The target is the regulatory chain of aspartate carbamoyltransferase from a Xanthomonadales bacterium. Its binding site combines an exposed strand with neighbouring helices and loops, and the binder is a 68-residue minibinder.

Target sequence: MSQKYMKVERIEHGTVIDHILPSMAFDVLRVLGLSRDKTMSILVNSHSKKGGRKDILKFEGVELSAEEANLVALVSPKATINIIVGGKVVKKFNAEAPPVVRGILTCSNPNCISNQDEPITTEFRLGKDESHRYVCTYCERDIVDLAKRVSA

Starting binder: QLDIAEAIDKFFKQFDVSKESVKALKKIAKPVDYLQIIIDKDGEIIVIAKKKDGIPQFKLKLKDKSSN

Predicted complex (target, then binder):
């Protein structure tokens, strides 16, 4: 029996990010920029209880900060953050999309000044309207394919 | 109907793993329901193909060249 897989399947202390949009787990991982000195598990195309599919991320020994949890909402707004202590969920919440994002997105407008080899930190603001779209503060265009614009 | 092959491509873009490993995984993963990918603290990557009930079908051990 593989104790290693049983342990990662059910973590004692850490964070489980549930209800990630299908295929978005790796984009969430990239946005978080977490150190790889901790064990992590990625479930790709898992079943959702209400039907359909989801991705799940599990981090052993890591408790996400509120700021980190909010970055998850940048990529996957319906994700649920579960903090695990003693093998039990002690805190469960939905992350909120951050109002301003700096330095982790590349503008999708190739003519933007931020894409012209200038030392400019990118900045995006969450639109106040219906769609939770992010707008570049330099060129004032909506970012297209946000998950693809996440830089390392 | 999510394409597991697409998810595998995204995964291997993030990790420096050989194209042969990607091909082998895609061939093996076609009959499975979902994947579990475990990355341990030493950078070892284990891919487990699973049925709907979570029972492992097979596992594949990979090395991330960029983790060193």
């Amino acid at each position: 029996m593989s104790q290693k897989y049983m342990k990662v399947e059910r973590i004692e202390h850490g964070t489980v990010i549930d209800h990630i949009l299908p295929s978005m787990a790796f984009d969430v991982l990239r946005v978080l920029g977490l150190s790889r000195d901790k064990t992590m598990s990625i479930l790709v195309n898992s079943h959702s209880k209400k039907g359909g599919r989801k991705d799940i991320l599990k981090f052993e020994g890591v408790e996400l900060s509120a700021e980190e949890a909010n970055l998850v909402a940048l990529v996957s707004p319906k994700a649920t953050i579960n903090i695990i202590v003693g093998g039990k969920v002690v805190k469960k919440f939905n992350a909120e999309a951050p109002p301003v994002v700096r330095g982790i997105l590349t503008c999708s407008n190739p003519n933007c000044i931020s894409n012209q080899d200038e030392p400019i930190t990118t900045e995006f603001r969450l639109g106040k309207d219906e769609s939770h779209r992010y707008v570049c503060t330099y060129c004032e265009r909506d970012i297209v394919d946000l998950a693809k614009r996440v830089s390392a | 109907q999510l394409d597991i092959a697409e998810a595998i491509d995204k995964f291997f873009k993030q990790f420096d793993v050989s194209k042969e490993s990607v091909k082998a995984l895609k061939k093996i993963a076609k009959p499975v329901d979902y994947l579990q990918i475990i990355i341990d603290k030493d950078g070892e990557i284990i891919v487990i193909a699973k049925k709907k009930d979570g029972i492992p079908q097979f596992k594949l051990k990979l090395k991330d060249k960029s983790s060193n």

At the start, the binder's first strand pairs with the backbone of target M40, I42 and V44, while its first helix lies against target S23, F26 and D27. All structures and outcomes here come from computation, not from experiment. Mutations always refer to the binder, and each design is built on and compared with the best so far, called the reference.

What does L2R/E44K do to the starting binder?

Result: The pair is predicted to be harmless. Arginine at the start of the helix gives up leucine's contacts with target P22, S23 and N45, and lysine in the second strand loses the salt bridge to target K4. These contacts appear dispensable, and the reference stays.

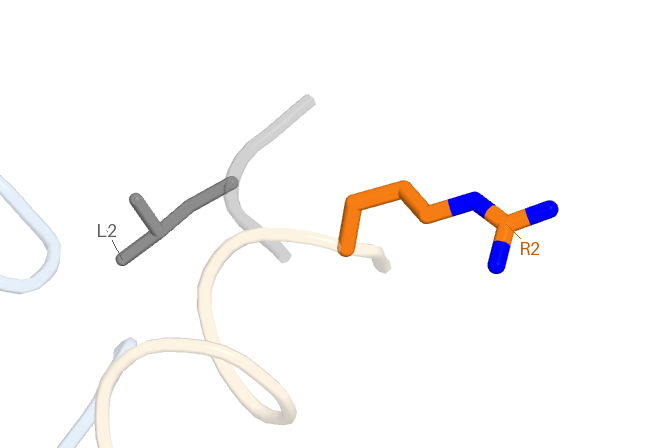
L2R, with the old binder overlaid on the new pose and no target residue near enough to draw; close-ups show old side chains in gray, new ones in orange and target residues in blue. Each close-up shows one of several predicted models, with close polar atoms joined by dashes; the text goes by what most predictions agree on, which may be fewer bonds.

How does the loop mutation D64G fare?

Result: Predicted binding is about the same. Glycine cannot keep aspartate's salt bridge to target R36, which suggests that this pairing contributes little. The mutation is not kept.

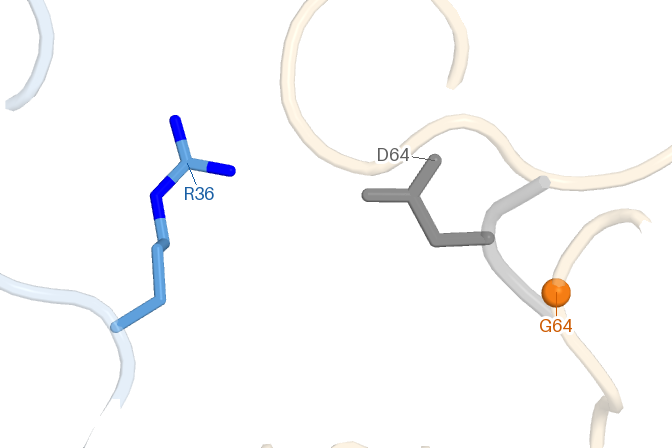
D64G beside target R36.

What follows from I39Q/I46K, in the first and second strands?

Result: This design is predicted to bind worse and is dropped. Binder Q39 preserves the pairing with target M40 and adds hydrogen bonds to the backbone of target R36 and K38. Position 46 has no lasting target contact before or after. Losing hydrophobic, strand-favoring isoleucines may weaken the binder's sheet, but either mutation could be responsible.

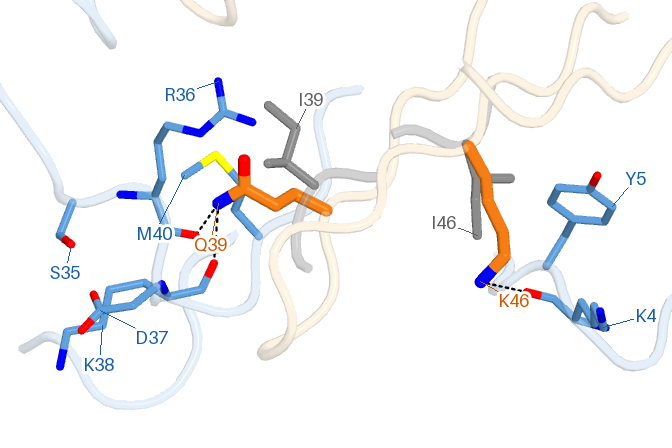
I39Q/I46K with target residues including R36, K38 and M40.

What is the effect of Q14M/D33E?

Result: The combination is predicted to be harmless, and the reference stands. Methionine in the helix rests against target F26, L29 and R30, which glutamine only grazes. In the first strand, binder E33 keeps the salt bridge to target R53 but loses contact with target H47. A gain and a loss may cancel, or neither may matter much.

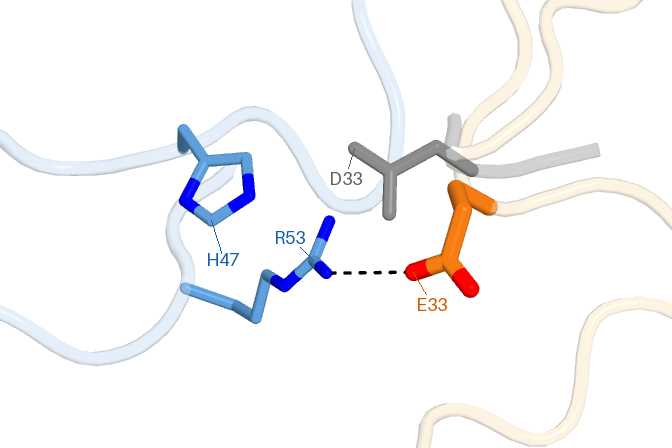
D33E with target H47 and R53.

How does K13E/Q14L, in the first helix, compare?

Result: It is predicted to bind better and becomes the reference. Where lysine has no steady partner, binder E13 forms salt bridges with target R30 and K148. Binder L14 settles against target F26, L29 and R30. Both charge matching and hydrophobic burial plausibly help, though methionine reaches the same patch in the previous design without a net gain.

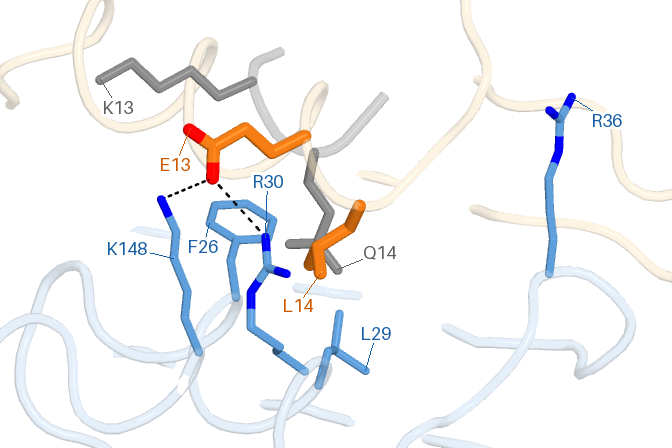
K13E/Q14L with target F26, L29, R30, R36 and K148.

What happens with V17E/I39Y/K41R/D64E?

Result: Together these are predicted to be harmful and are discarded. Binder Y39 keeps isoleucine's contacts, and binder R41 gains a salt bridge to target E60. However, target R36 loses its salt bridge to binder position 64 and its contacts with positions 17, 43 and 45. Since D64G removes that bridge harmlessly, the wider disturbance around R36 is a likelier cause.

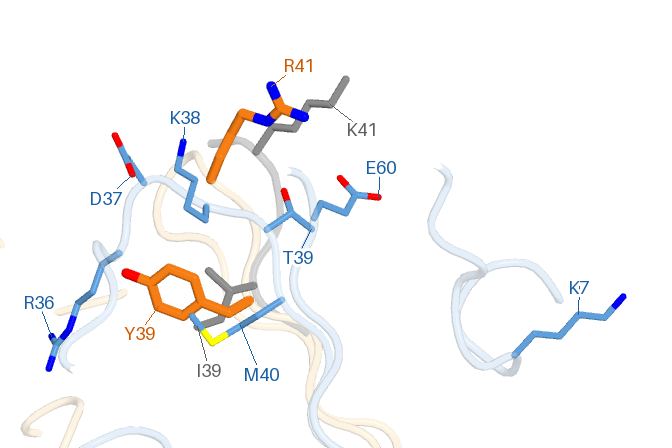
I39Y and K41R with target residues including R36, K38, M40 and E60.

Does Q1S, at the binder's N terminus, change anything?

Result: It is predicted to be helpful and is carried forward. Serine, like glutamine, only brushes target N45, so its own contacts do not explain the gain. Elsewhere, binder D3 meets target P22 and binder F15 meets target F26, while some other contacts lapse.

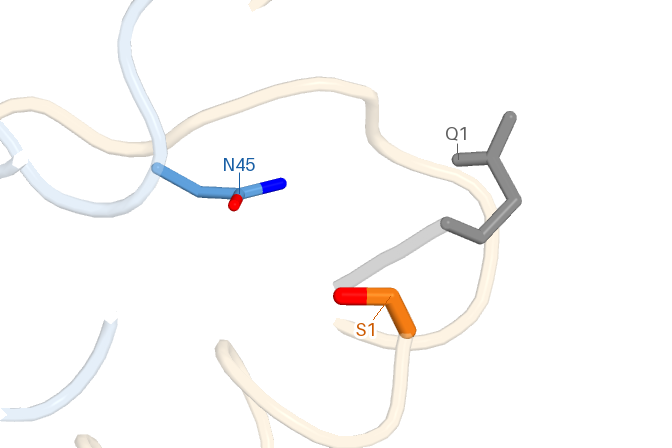
Q1S near target N45.

What does the charge reversal D53K do?

Result: The design is predicted to bind about as well as the reference, which stays. Neither side chain engages the target from this loop, which probably explains the tolerance.

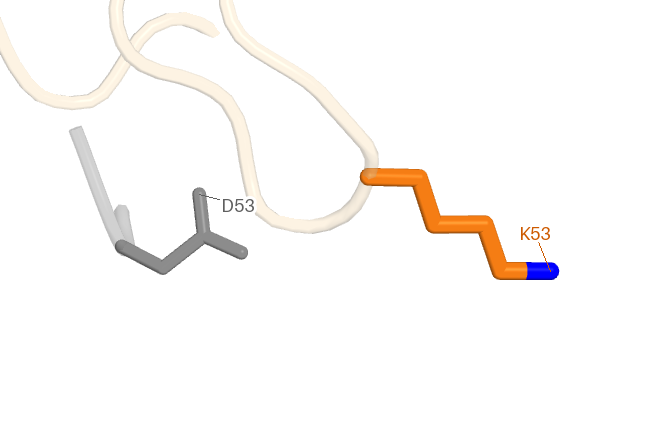
D53K, with the old binder overlaid on the new pose and no target residue close enough to show.

How does L14E affect the interface?

Result: Binding is predicted to be worse, so leucine stays. Glutamate forms salt bridges with target R30 and R36 but loses leucine's contact with target F26. This single mutation suggests that covering the hydrophobic patch is worth more here than pairing with the charges around it.

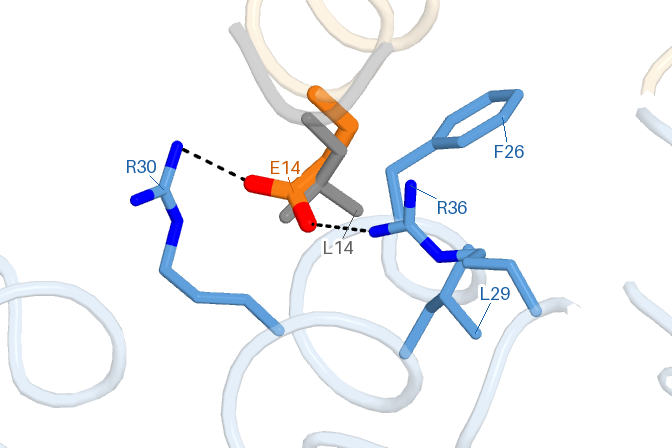
L14E among target F26, L29, R30 and R36.

What comes of A7G/F11R/E13P/I38T?

Result: This design is predicted to bind far worse and is rejected. The binder shifts on the target. Its G7 loses alanine's contacts with target S23 and F26, and its P13 loses the bridges to target R30 and K148. Binder R11 gains a bridge to target D27, while binder T38 trades target Y5 and V8 for a hydrogen bond to target S41. Glycine and proline may also destabilize the helix, though no single cause is isolated.

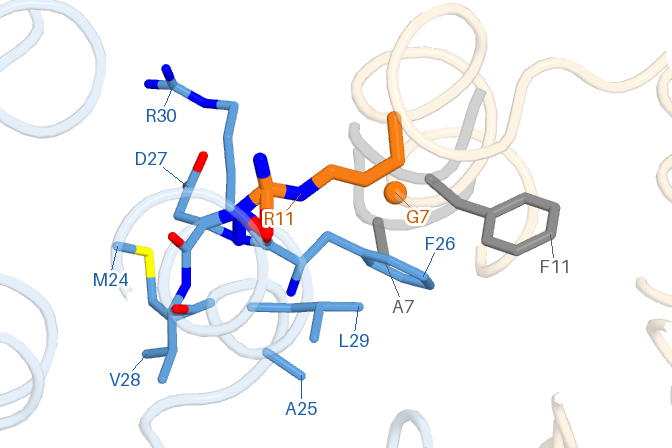
A7G and F11R with target residues including F26, D27 and R30.

Where does E6V/F15A leave the binder?

Result: The pair is predicted to be harmful and is not kept. Valine replaces a hydrogen bond to target S23 with simple packing. Alanine cannot reach target F26, L29 and R36 as phenylalanine does, and losing that aromatic cover seems the likelier cause.

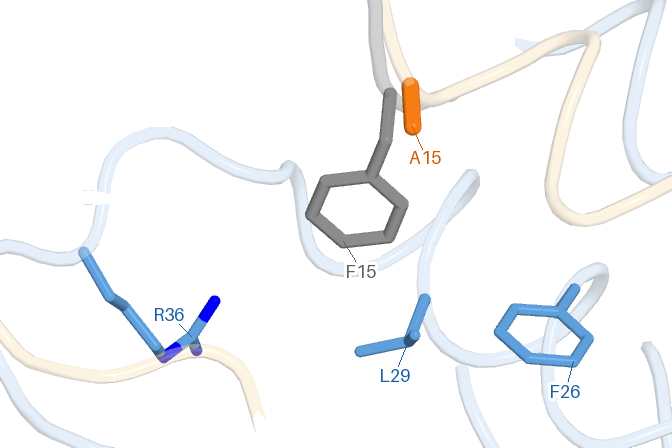
F15A with target F26, L29 and R36.

How does D33E/Y34E/V47A/S66L perform?

Result: It is predicted to bind better, and all four mutations enter the reference. The salt bridge to target R53 passes from binder position 33 to 34, where glutamate also hydrogen bonds to the backbone of target H47 and retains tyrosine's contact with target S46. Binder positions 47 and 66 make no steady target contact. Binder E34 is a plausible contributor, but it is never tested alone.

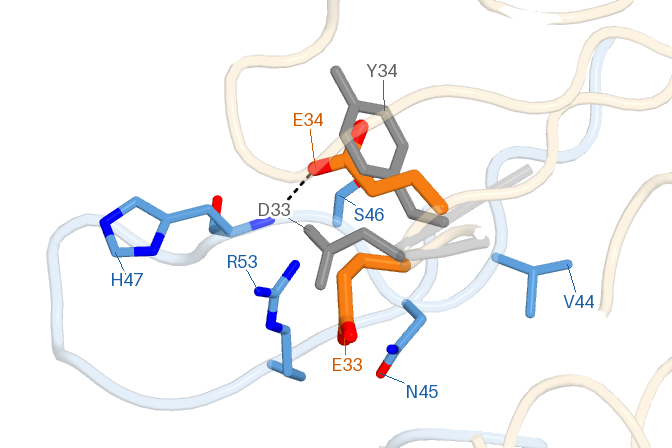
D33E and Y34E with target V44, N45, S46, H47 and R53.

What is the outcome of I4R/E6Y/A7L/F11L, all in the first helix?

Result: Far worse binding is predicted, and the reference is retained. Binder R4 loses isoleucine's contact with target N45, and binder Y6 only skims target S23. Both leucines touch target F26, but position 7 no longer meets target V44. Binder K10 and E13 also lose contacts, so a bulkier residue at 7 may keep the helix from seating closely.

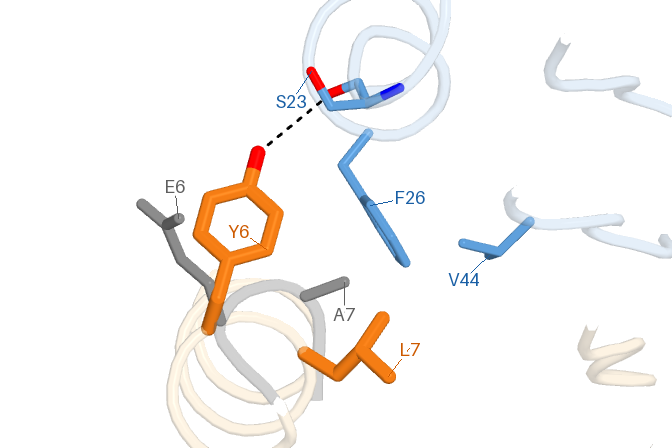
E6Y and A7L with target S23, F26 and V44, the old binder overlaid on the new pose.

What does S1E/D3N/E6P/Q36K bring?

Result: The set is predicted to be harmful and is dropped. Position 1 still hardly reaches target N45, binder N3 gains a hydrogen bond to it, and binder P6 largely withdraws from target S23. Binder K36 swaps hydrogen bonds to target E9 and S41 for a salt bridge to E9, while binder I38 and I48 lose target Y5. Either the helical proline or the altered strand contacts could account for the decline.

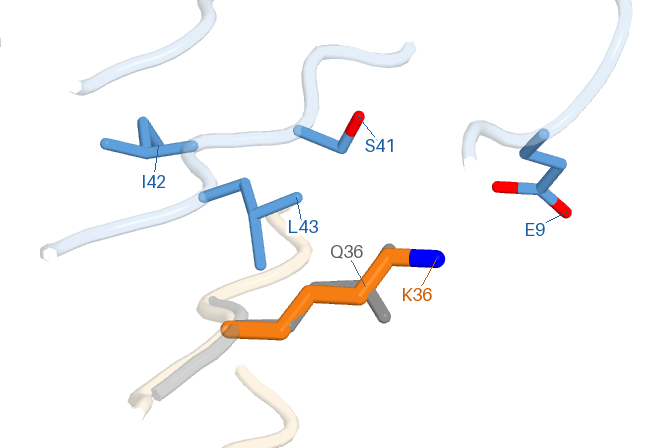
Q36K with target E9, S41, I42 and L43.

Does the loop mutation D42N matter?

Result: It is predicted to be harmless, and the reference is unchanged. Neither aspartate nor asparagine holds a target contact, so this charge seems unimportant to the interface.

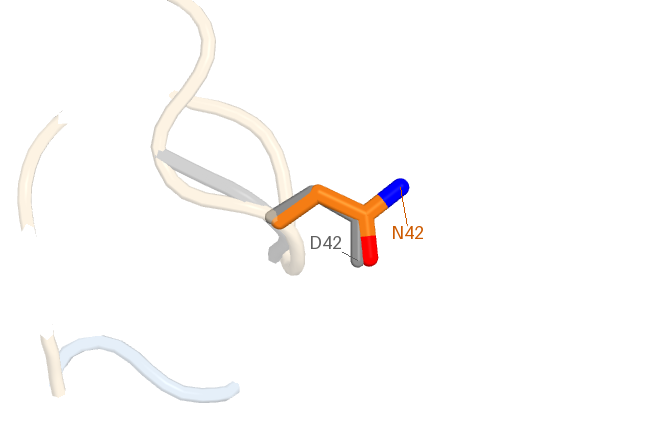
D42N, with no target residue near enough to draw.

How does K10S/F11Y/E13R/K41R turn out?

Result: The design is predicted to bind worse and is set aside. Binder S10 loses lysine's links to target S23, F26 and D27, and binder R13 loses the bridge to target K148. Binder Y11 keeps target F26 and adds L29, while binder R41 puts positive charge near target K38. Poorer charge matching is a reasonable explanation, although the individual effects cannot be separated.

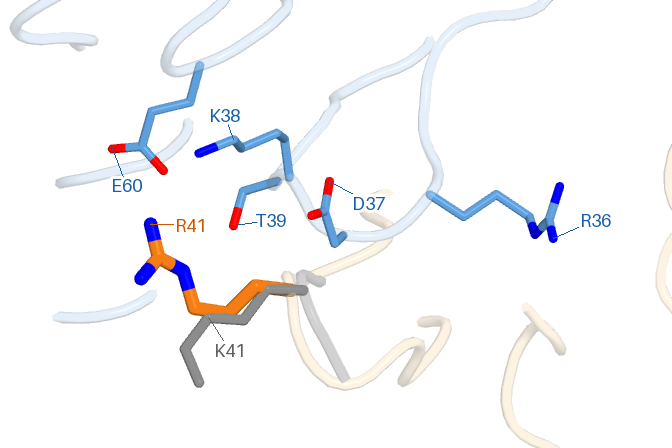
K41R with target R36, D37, K38, T39 and E60.

The best design overall carries Q1S/K13E/Q14L/D33E/Y34E/V47A/S66L and is predicted to bind far better than the starting binder.

Final binder: SLDIAEAIDKFFELFDVSKESVKALKKIAKPVEELQIIIDKDGEIIAIAKKKDGIPQFKLKLKDKLSN

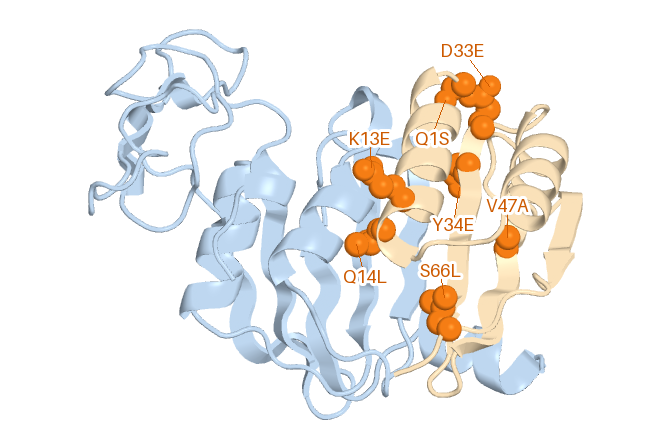
The final complex, with the target in pale blue, the binder in pale orange and side chains that differ from the start as orange spheres.

For this target, the predictions favor a binder that pairs a strand, through L35, I37 and I39, with target V44, I42 and M40, and covers target F26 with a hydrophobic helix face. That face has a small A7, aromatic F11 and F15, and L14, whose advantage over glutamate is tested in isolation. Serine is favored over glutamine at binder position 1, for unclear reasons.

Around this core, the predictions favor complementary polar groups, on evidence from combined mutations: binder K10 for target D27, binder E13 for target K148, binder E34 for target R53, and binder Q36 for target E9 and S41. The binder's charges at 42, 44, 53 and 64 appear to matter little. The predictions argue against glycine or proline within the helix, bulk at 7, charge at 14, a small residue at 15, and replacing the strand isoleucines with polar side chains, even when new hydrogen bonds or salt bridges appear.